Biochemist: The target is bacterial HisH, a subunit of imidazole glycerol phosphate synthase.

Its sequence is: MIAIVDYGMGNLRSVANAFEGLGANAVLTRDKDAIERADAIVLPGVGAFGKCIENLRKLDLFDLIKDLLNRDKLYLGICLGMQILFDSSEEAPGVAGMGFIGGRVPRFAGGVKIPHMGWNTVDIVKPHPIFEGVENGSYFYFVHSFYCEPEEDGVTATRTTYGTEFASSVQKGNVFACQFHPEKSQKIGLKLLSNFIRLSTRASDSKNAPTA

The starting minibinder is: MDIWEVISEMVELFRELMSDGDEEAEEAFDEFLEIVDALQTDPENYEKHEKRLRRFIRRFLASL

Here is the predicted structure of the unmutated complex.
Amino acid sequence: MIAIVDYGMGNLRSVANAFEGLGANAVLTRDKDAIERADAIVLPGVGAFGKCIENLRKLDLFDLIKDLLNRDKLYLGICLGMQILFDSSEEAPGVAGMGFIGGRVPRFAGGVKIPHMGWNTVDIVKPHPIFEGVENGSYFYFVHSFYCEPEEDGVTATRTTYGTEFASSVQKGNVFACQFHPEKSQKIGLKLLSNFIRLSTRASDSKNAPTA
Amino acid sequence: MDIWEVISEMVELFRELMSDGDEEAEEAFDEFLEIVDALQTDPENYEKHEKRLRRFIRRFLASL
């Protein structure tokens, strides 16, 4: 079972529909026990960084998710779900992220149109099973005004250029997160989600303690 | 107002509404993104897509 974290912000239906269309056992939930017991968690979202953190804290989900990240729970972050992994964001000065990945989330500088909106390529710089069948230079859909800037070496999975080069996805252990929206990226996005579903099936098999 | 400034303001409005869990705003956001994508990827019909976008925005704002 995949838990899609329902922290009361938008884009949850689009993500849930994509997983349902792929035949996944995915459930929109804010129940702490269901999230903790899930084989994988998905943290989607479109909206404000500060509001996301506020909602997670009000629902008593912030510390739970941070603990699950530190226990290497299989995780997919989408857009906001990537940004909150970092220490802080310029969108909400003084509001701490989860600090799972060292770094910050600055706003795009002048000289480009803001938001970064539309199809753009990803350069795969770190192999990962989530990219099976996803060719280097594949197009994904972006809509964001802030981008992640890791200060931690080795976490960048893909890079994208929009005025500046930035980490369009990160990977650390079983934690994967992307700034782009695979649920809005047509066939290539569905392929990435399908690969994540496959990883969640392997996680379920490991929990059932296969014979050595 | 420049069309990109209008688009930028609408994205911020949608983020605010969706931050409050507005499901109607979520559906409208998906349609908005489709129209903006057509503006960017179908330049031969730019004026048609711009008119469609401005009409969409007027209807959405009136529904608030």

Where does it sit?

Structural biologist: Its first two helices cover a site that includes the target's loops around Gly10, Gly47 and Lys184 and strands carrying Met117 and Tyr141. The structures and binding outcomes here are all computational predictions, and none has been measured experimentally.

Biochemist: What happens when the binder takes Met18 to Tyr, Gly21 to Met and Glu23 to Tyr?

Structural biologist: That mutant scores below the starting design, our baseline. Tyr18 still touches target Gly10 and Val46 but loses methionine's Asn11 contact and backbone hydrogen bond to Gly10. Met21 loses glycine's bond to target Gly8, while Tyr23 settles against target Arg13. The added bulk may keep the backbones apart.

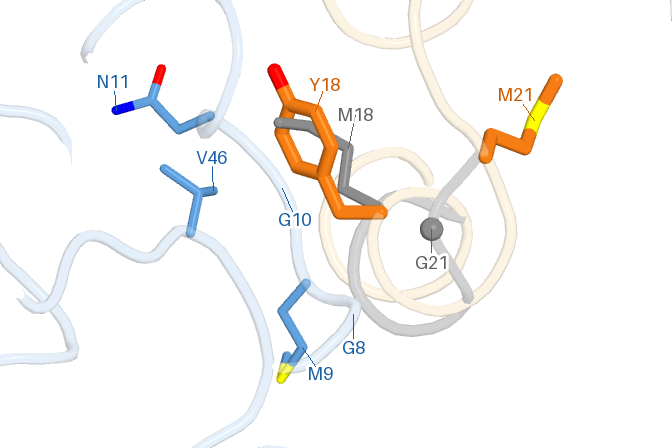
Met18 to Tyr and Gly21 to Met near target Gly8, Gly10 and Val46, with old side chains gray, new ones orange and target residues blue. Throughout, dashed lines are the polar contacts of just the one model drawn; the text counts only contacts that most of the models share.

Biochemist: And Met18 to Ser, Phe32 to Tyr and Asp37 to Phe?

Structural biologist: The combination is predicted to be severely damaging. The original residues reach target Gly10, Met117 and Trp119, respectively, but the mutant cannot be placed reliably, so there are no new contacts to explain the drop.

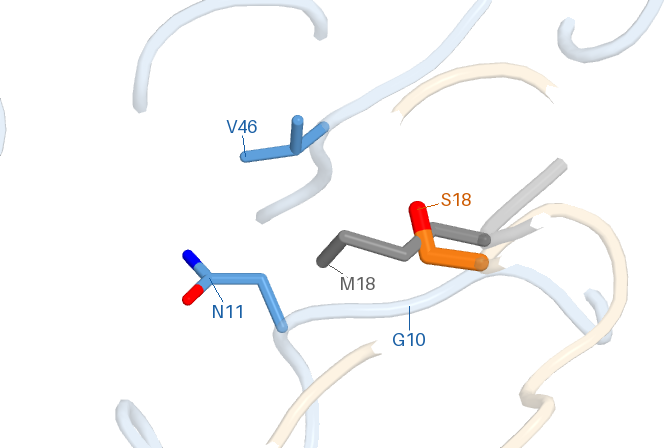
Met18 to Ser, laid onto the baseline's pose, near target Gly10, Asn11 and Val46.

Biochemist: What about Glu26 to Leu with Leu33 to Tyr?

Structural biologist: It scores far below the baseline. Glu26 hydrogen-bonds to the target backbone from Asn11 through Ser14, whereas leucine merely rests against Gly10. A carboxylate can accept bonds from backbone amides and a hydrocarbon cannot, which plausibly explains the loss. Tyr33 adds a bond to target Lys184's backbone, but may share the blame.

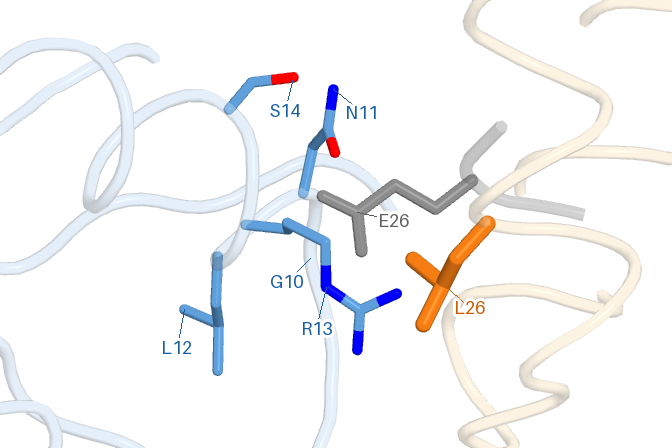
Glu26 to Leu beside target Gly10 through Ser14.

Biochemist: How do Arg15 to Asn, Ile35 to Leu and Gln40 to Lys fare?

Structural biologist: Together they are predicted to be damaging. Short, neutral Asn15 still touches target Gly47 but gives up arginine's hydrogen bond there and its salt bridge to Glu91. That seems the likeliest cause, since Lys40 keeps the bond to target Met117's backbone and position 35 makes no lasting contact.

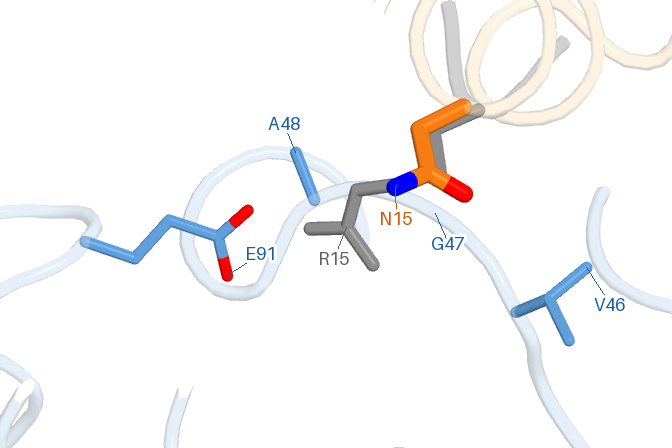
Arg15 to Asn near target Gly47 and Glu91.

Biochemist: Suppose Arg15 to Asn comes with Ser8 to Ile and Val11 to Tyr?

Structural biologist: This also scores below the baseline. The bridge to target Glu91 disappears again, and Ile8 lacks the hydroxyl that bonds to target Ile114. Larger Tyr11 reaches target Val143, but binder Phe29 loses that contact, and binder Trp4 and Phe32 come away from target Met117.

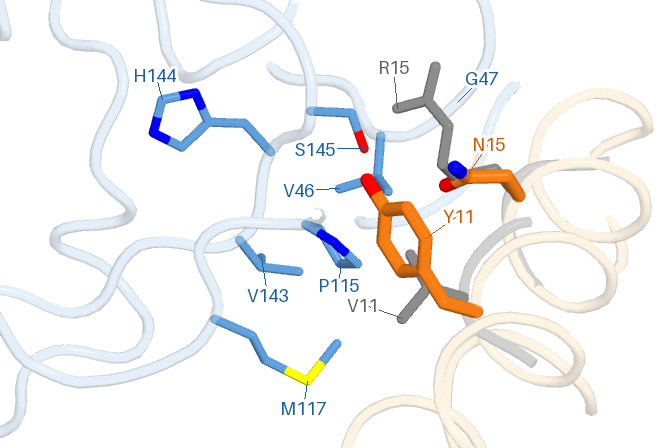
Val11 to Tyr and Arg15 to Asn near target Gly47, Pro115, Met117 and Val143.

Biochemist: What do Arg15 to Lys and Met18 to Leu do?

Structural biologist: They are predicted to be advantageous, and this mutant becomes the baseline. Lys15 preserves the bridge to target Glu91, though not the Gly47 hydrogen bond. Leu18 stays against target Gly10 and Val46 and keeps the backbone bond, while losing Asn11. Charge and hydrophobic character are conserved, but the contacts don't explain the gain.

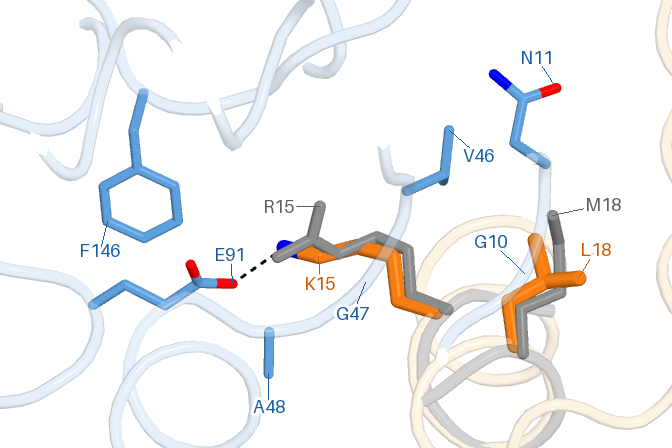
Arg15 to Lys and Met18 to Leu near target Gly10, Val46, Gly47 and Glu91.

Biochemist: And Ser8 to Ala with Leu33 to Val?

Structural biologist: The pair scores about level with the baseline and is not kept. Ala8 forfeits the hydrogen bond to target Ile114, and shorter Val33 retains target Tyr141 but no longer reaches Lys184. Neither lost contact appears essential.

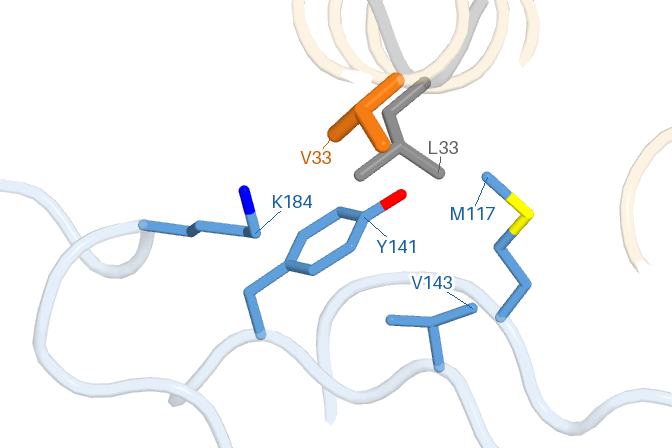
Leu33 to Val near target Tyr141 and Lys184.

Biochemist: How about Asp20 to Arg and Phe29 to Met?

Structural biologist: That mutant scores below the baseline. Phe29's ring spans target Val46 and Val143, while methionine reaches only Val46. Position 20 just grazes the target either way, so poorer hydrophobic coverage is a reasonable guess, although the charge reversal could contribute.

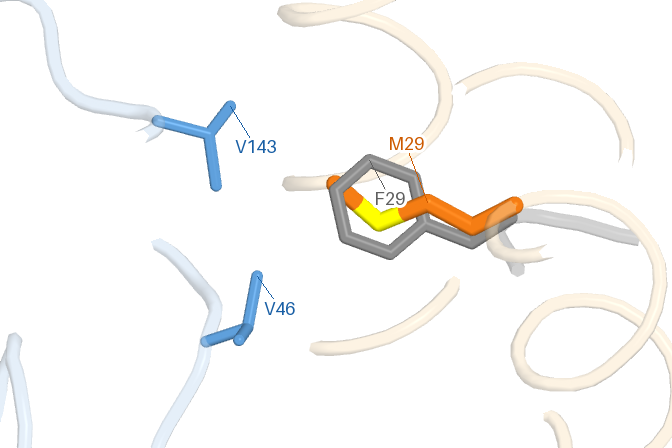
Phe29 to Met beside target Val46 and Val143.

Biochemist: What comes of Asp2 to Lys, Glu26 to Asp and Thr41 to Arg?

Structural biologist: The mutant scores above the baseline and replaces it. Asp26 keeps a carboxylate bonded to target Asn11's backbone and touches Gly10, though the Ser14 bond goes. Arg41 lies against target Trp119, which threonine does not reach, and arginine generally pairs well with aromatic rings. Position 2 remains off the interface. No substitution can be credited alone.

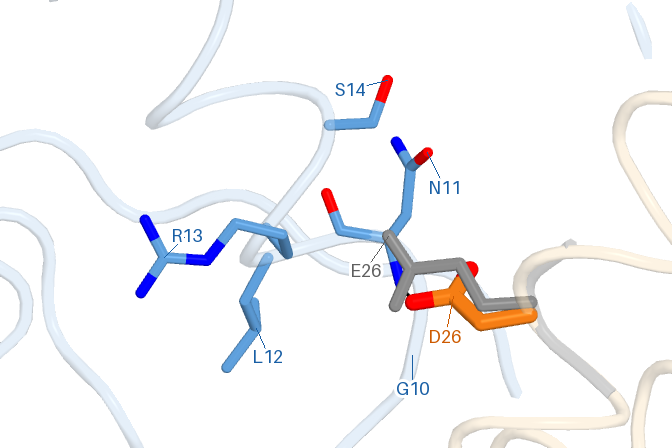
Glu26 to Asp beside target Gly10 through Ser14.

Biochemist: And Ile7 to Val with Gln40 to Arg?

Structural biologist: They are predicted to be tolerated, without a gain, so the baseline stands. Val7 still touches target Met117, and Arg40 bonds to that residue's backbone as glutamine does. Each apparently fills its predecessor's role.

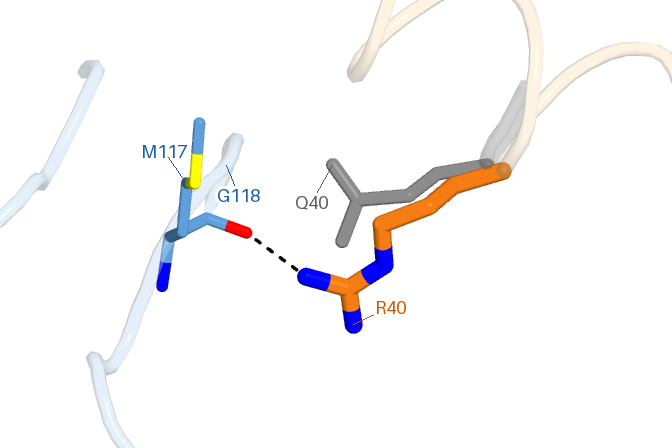
Gln40 to Arg near target Met117 and Gly118.

Biochemist: What about Trp4 to Glu, Asp30 to Asn and Leu33 to Ile?

Structural biologist: This scores about the same, leaving the baseline in place. Glu4 trades tryptophan's contacts with target Met117 and Ile114 for a salt bridge to Lys113. Asn30 replaces the bridge to target Lys184 with hydrogen bonds to it and Ser14, and Ile33 keeps leucine's contacts. Gains and losses may cancel.

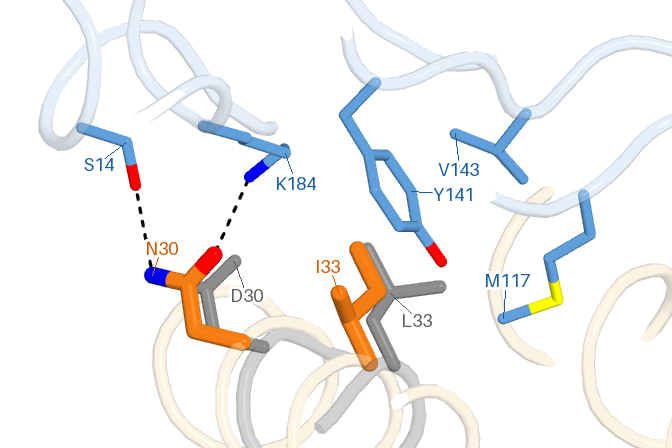
Asp30 to Asn and Leu33 to Ile near target Ser14, Tyr141 and Lys184.

Biochemist: How do Asp20 to Asn, Leu33 to Val and the binder's Tyr46 to Arg compare?

Structural biologist: They are predicted to be roughly neutral and are not carried forward. Val33 again holds target Tyr141 and lets go of Lys184, while binder Asp26 shifts its bond from target Asn11 to Leu12. Binder positions 20 and 46 have little or no target contact, which may explain their tolerance.

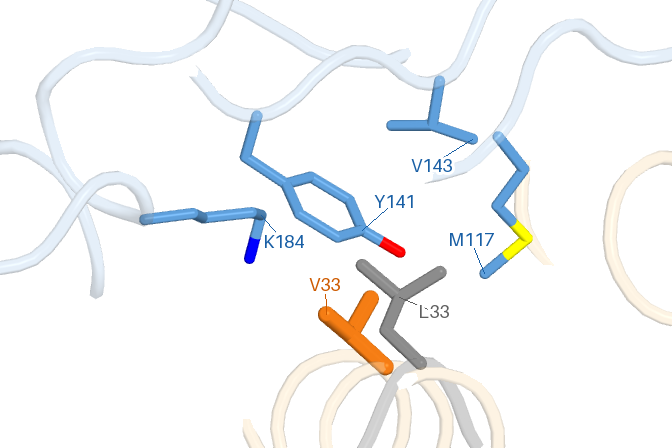
Leu33 to Val with target Met117, Tyr141, Val143 and Lys184.

Biochemist: What is the effect of Ser8 to Asn, Lys15 to Tyr and Asp37 to Gly?

Structural biologist: The mutant scores far below the baseline. Tyr15 gains contact with target Val46 and a bond to Val143's backbone but loses the Glu91 bridge. The hydrogen bonds from Ser8 to target Ile114 and from Asp37 to target Trp119 also vanish. These losses probably add up, and glycine may loosen the second helix.

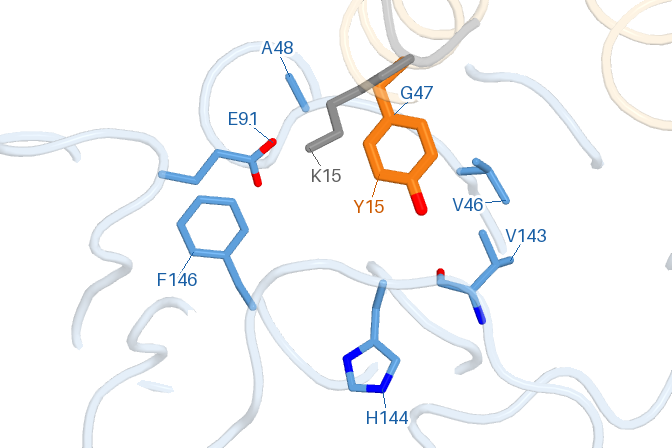
Lys15 to Tyr near target Val46, Gly47, Glu91 and Val143.

Biochemist: And Ser19 to Met with Asp26 to Thr?

Structural biologist: That pair is predicted to be damaging. Met19 touches target Met9 and Lys51 but lacks serine's bond to Ala48's backbone. Thr26 only brushes target Asn11, losing aspartate's bond there. Extra nonpolar contact seemingly cannot make up for those hydrogen bonds.

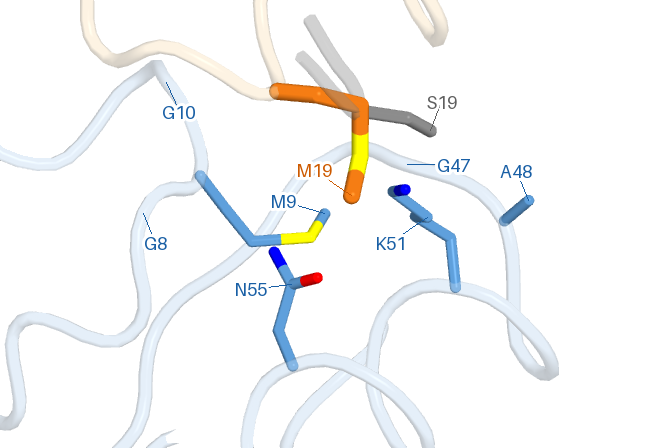
Ser19 to Met near target Met9, Ala48 and Lys51.

Biochemist: What about Phe32 to His and Ile35 to Leu?

Structural biologist: They score on a par with the baseline, which stays. Smaller, more polar His32 keeps little of phenylalanine's contact with target Met117, and position 35 remains out of contact. Other binder residues around that methionine may cover it well enough.

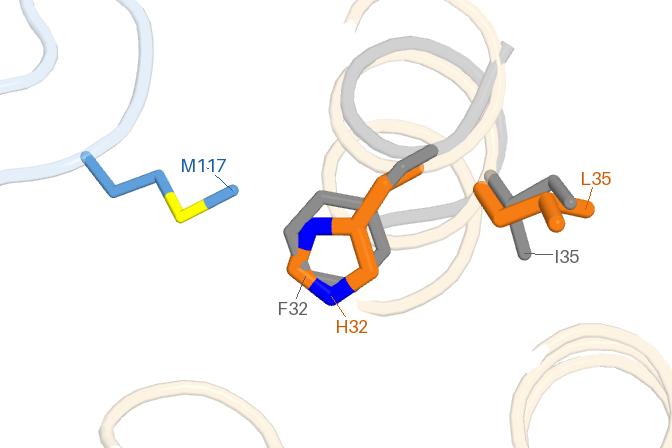
Phe32 to His and Ile35 to Leu with target Met117.

Biochemist: Which design comes out best overall?

Structural biologist: The one carrying Asp2 to Lys, Arg15 to Lys, Met18 to Leu, Glu26 to Asp and Thr41 to Arg. It scores far above the start, and its interface is predicted with confidence.

Its sequence is: MKIWEVISEMVELFKELLSDGDEEADEAFDEFLEIVDALQRDPENYEKHEKRLRRFIRRFLASL

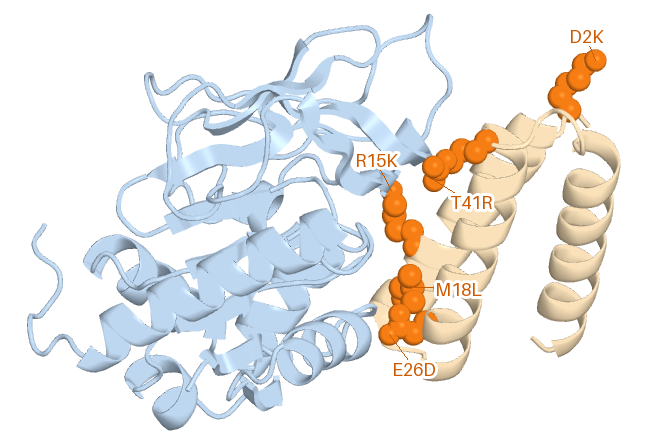
The final complex, with the target pale blue, the binder pale orange and side chains that differ from the start as orange spheres.

Biochemist: So what does this target want from a binder?

Structural biologist: The substitutions come in groups, so any rule for one position is an inference. The predictions favor a long, positive side chain at binder position 15 for target Glu91, and a carboxylate at 26 for the target backbone around Asn11. At 18 they favor a medium-sized hydrophobic residue, such as leucine, against target Gly10 and Val46.

The preferred design also has Ser19 bonded to target Ala48, Phe29 across target Val46 and Val143, and Asp37 and Arg41 at target Trp119. Binder Trp4, Ile7, Val11, Phe32 and Val36 surround target Met117, a hydrophobic cluster that tolerates some trimming. Binder position 33 accepts leucine, isoleucine or valine, and 40 accepts glutamine or arginine.

The predictions argue against neutral residues at 15 or 26, tyrosine or serine at 18, and bulk that costs hydrogen bonds to the target backbone at 19 or 21.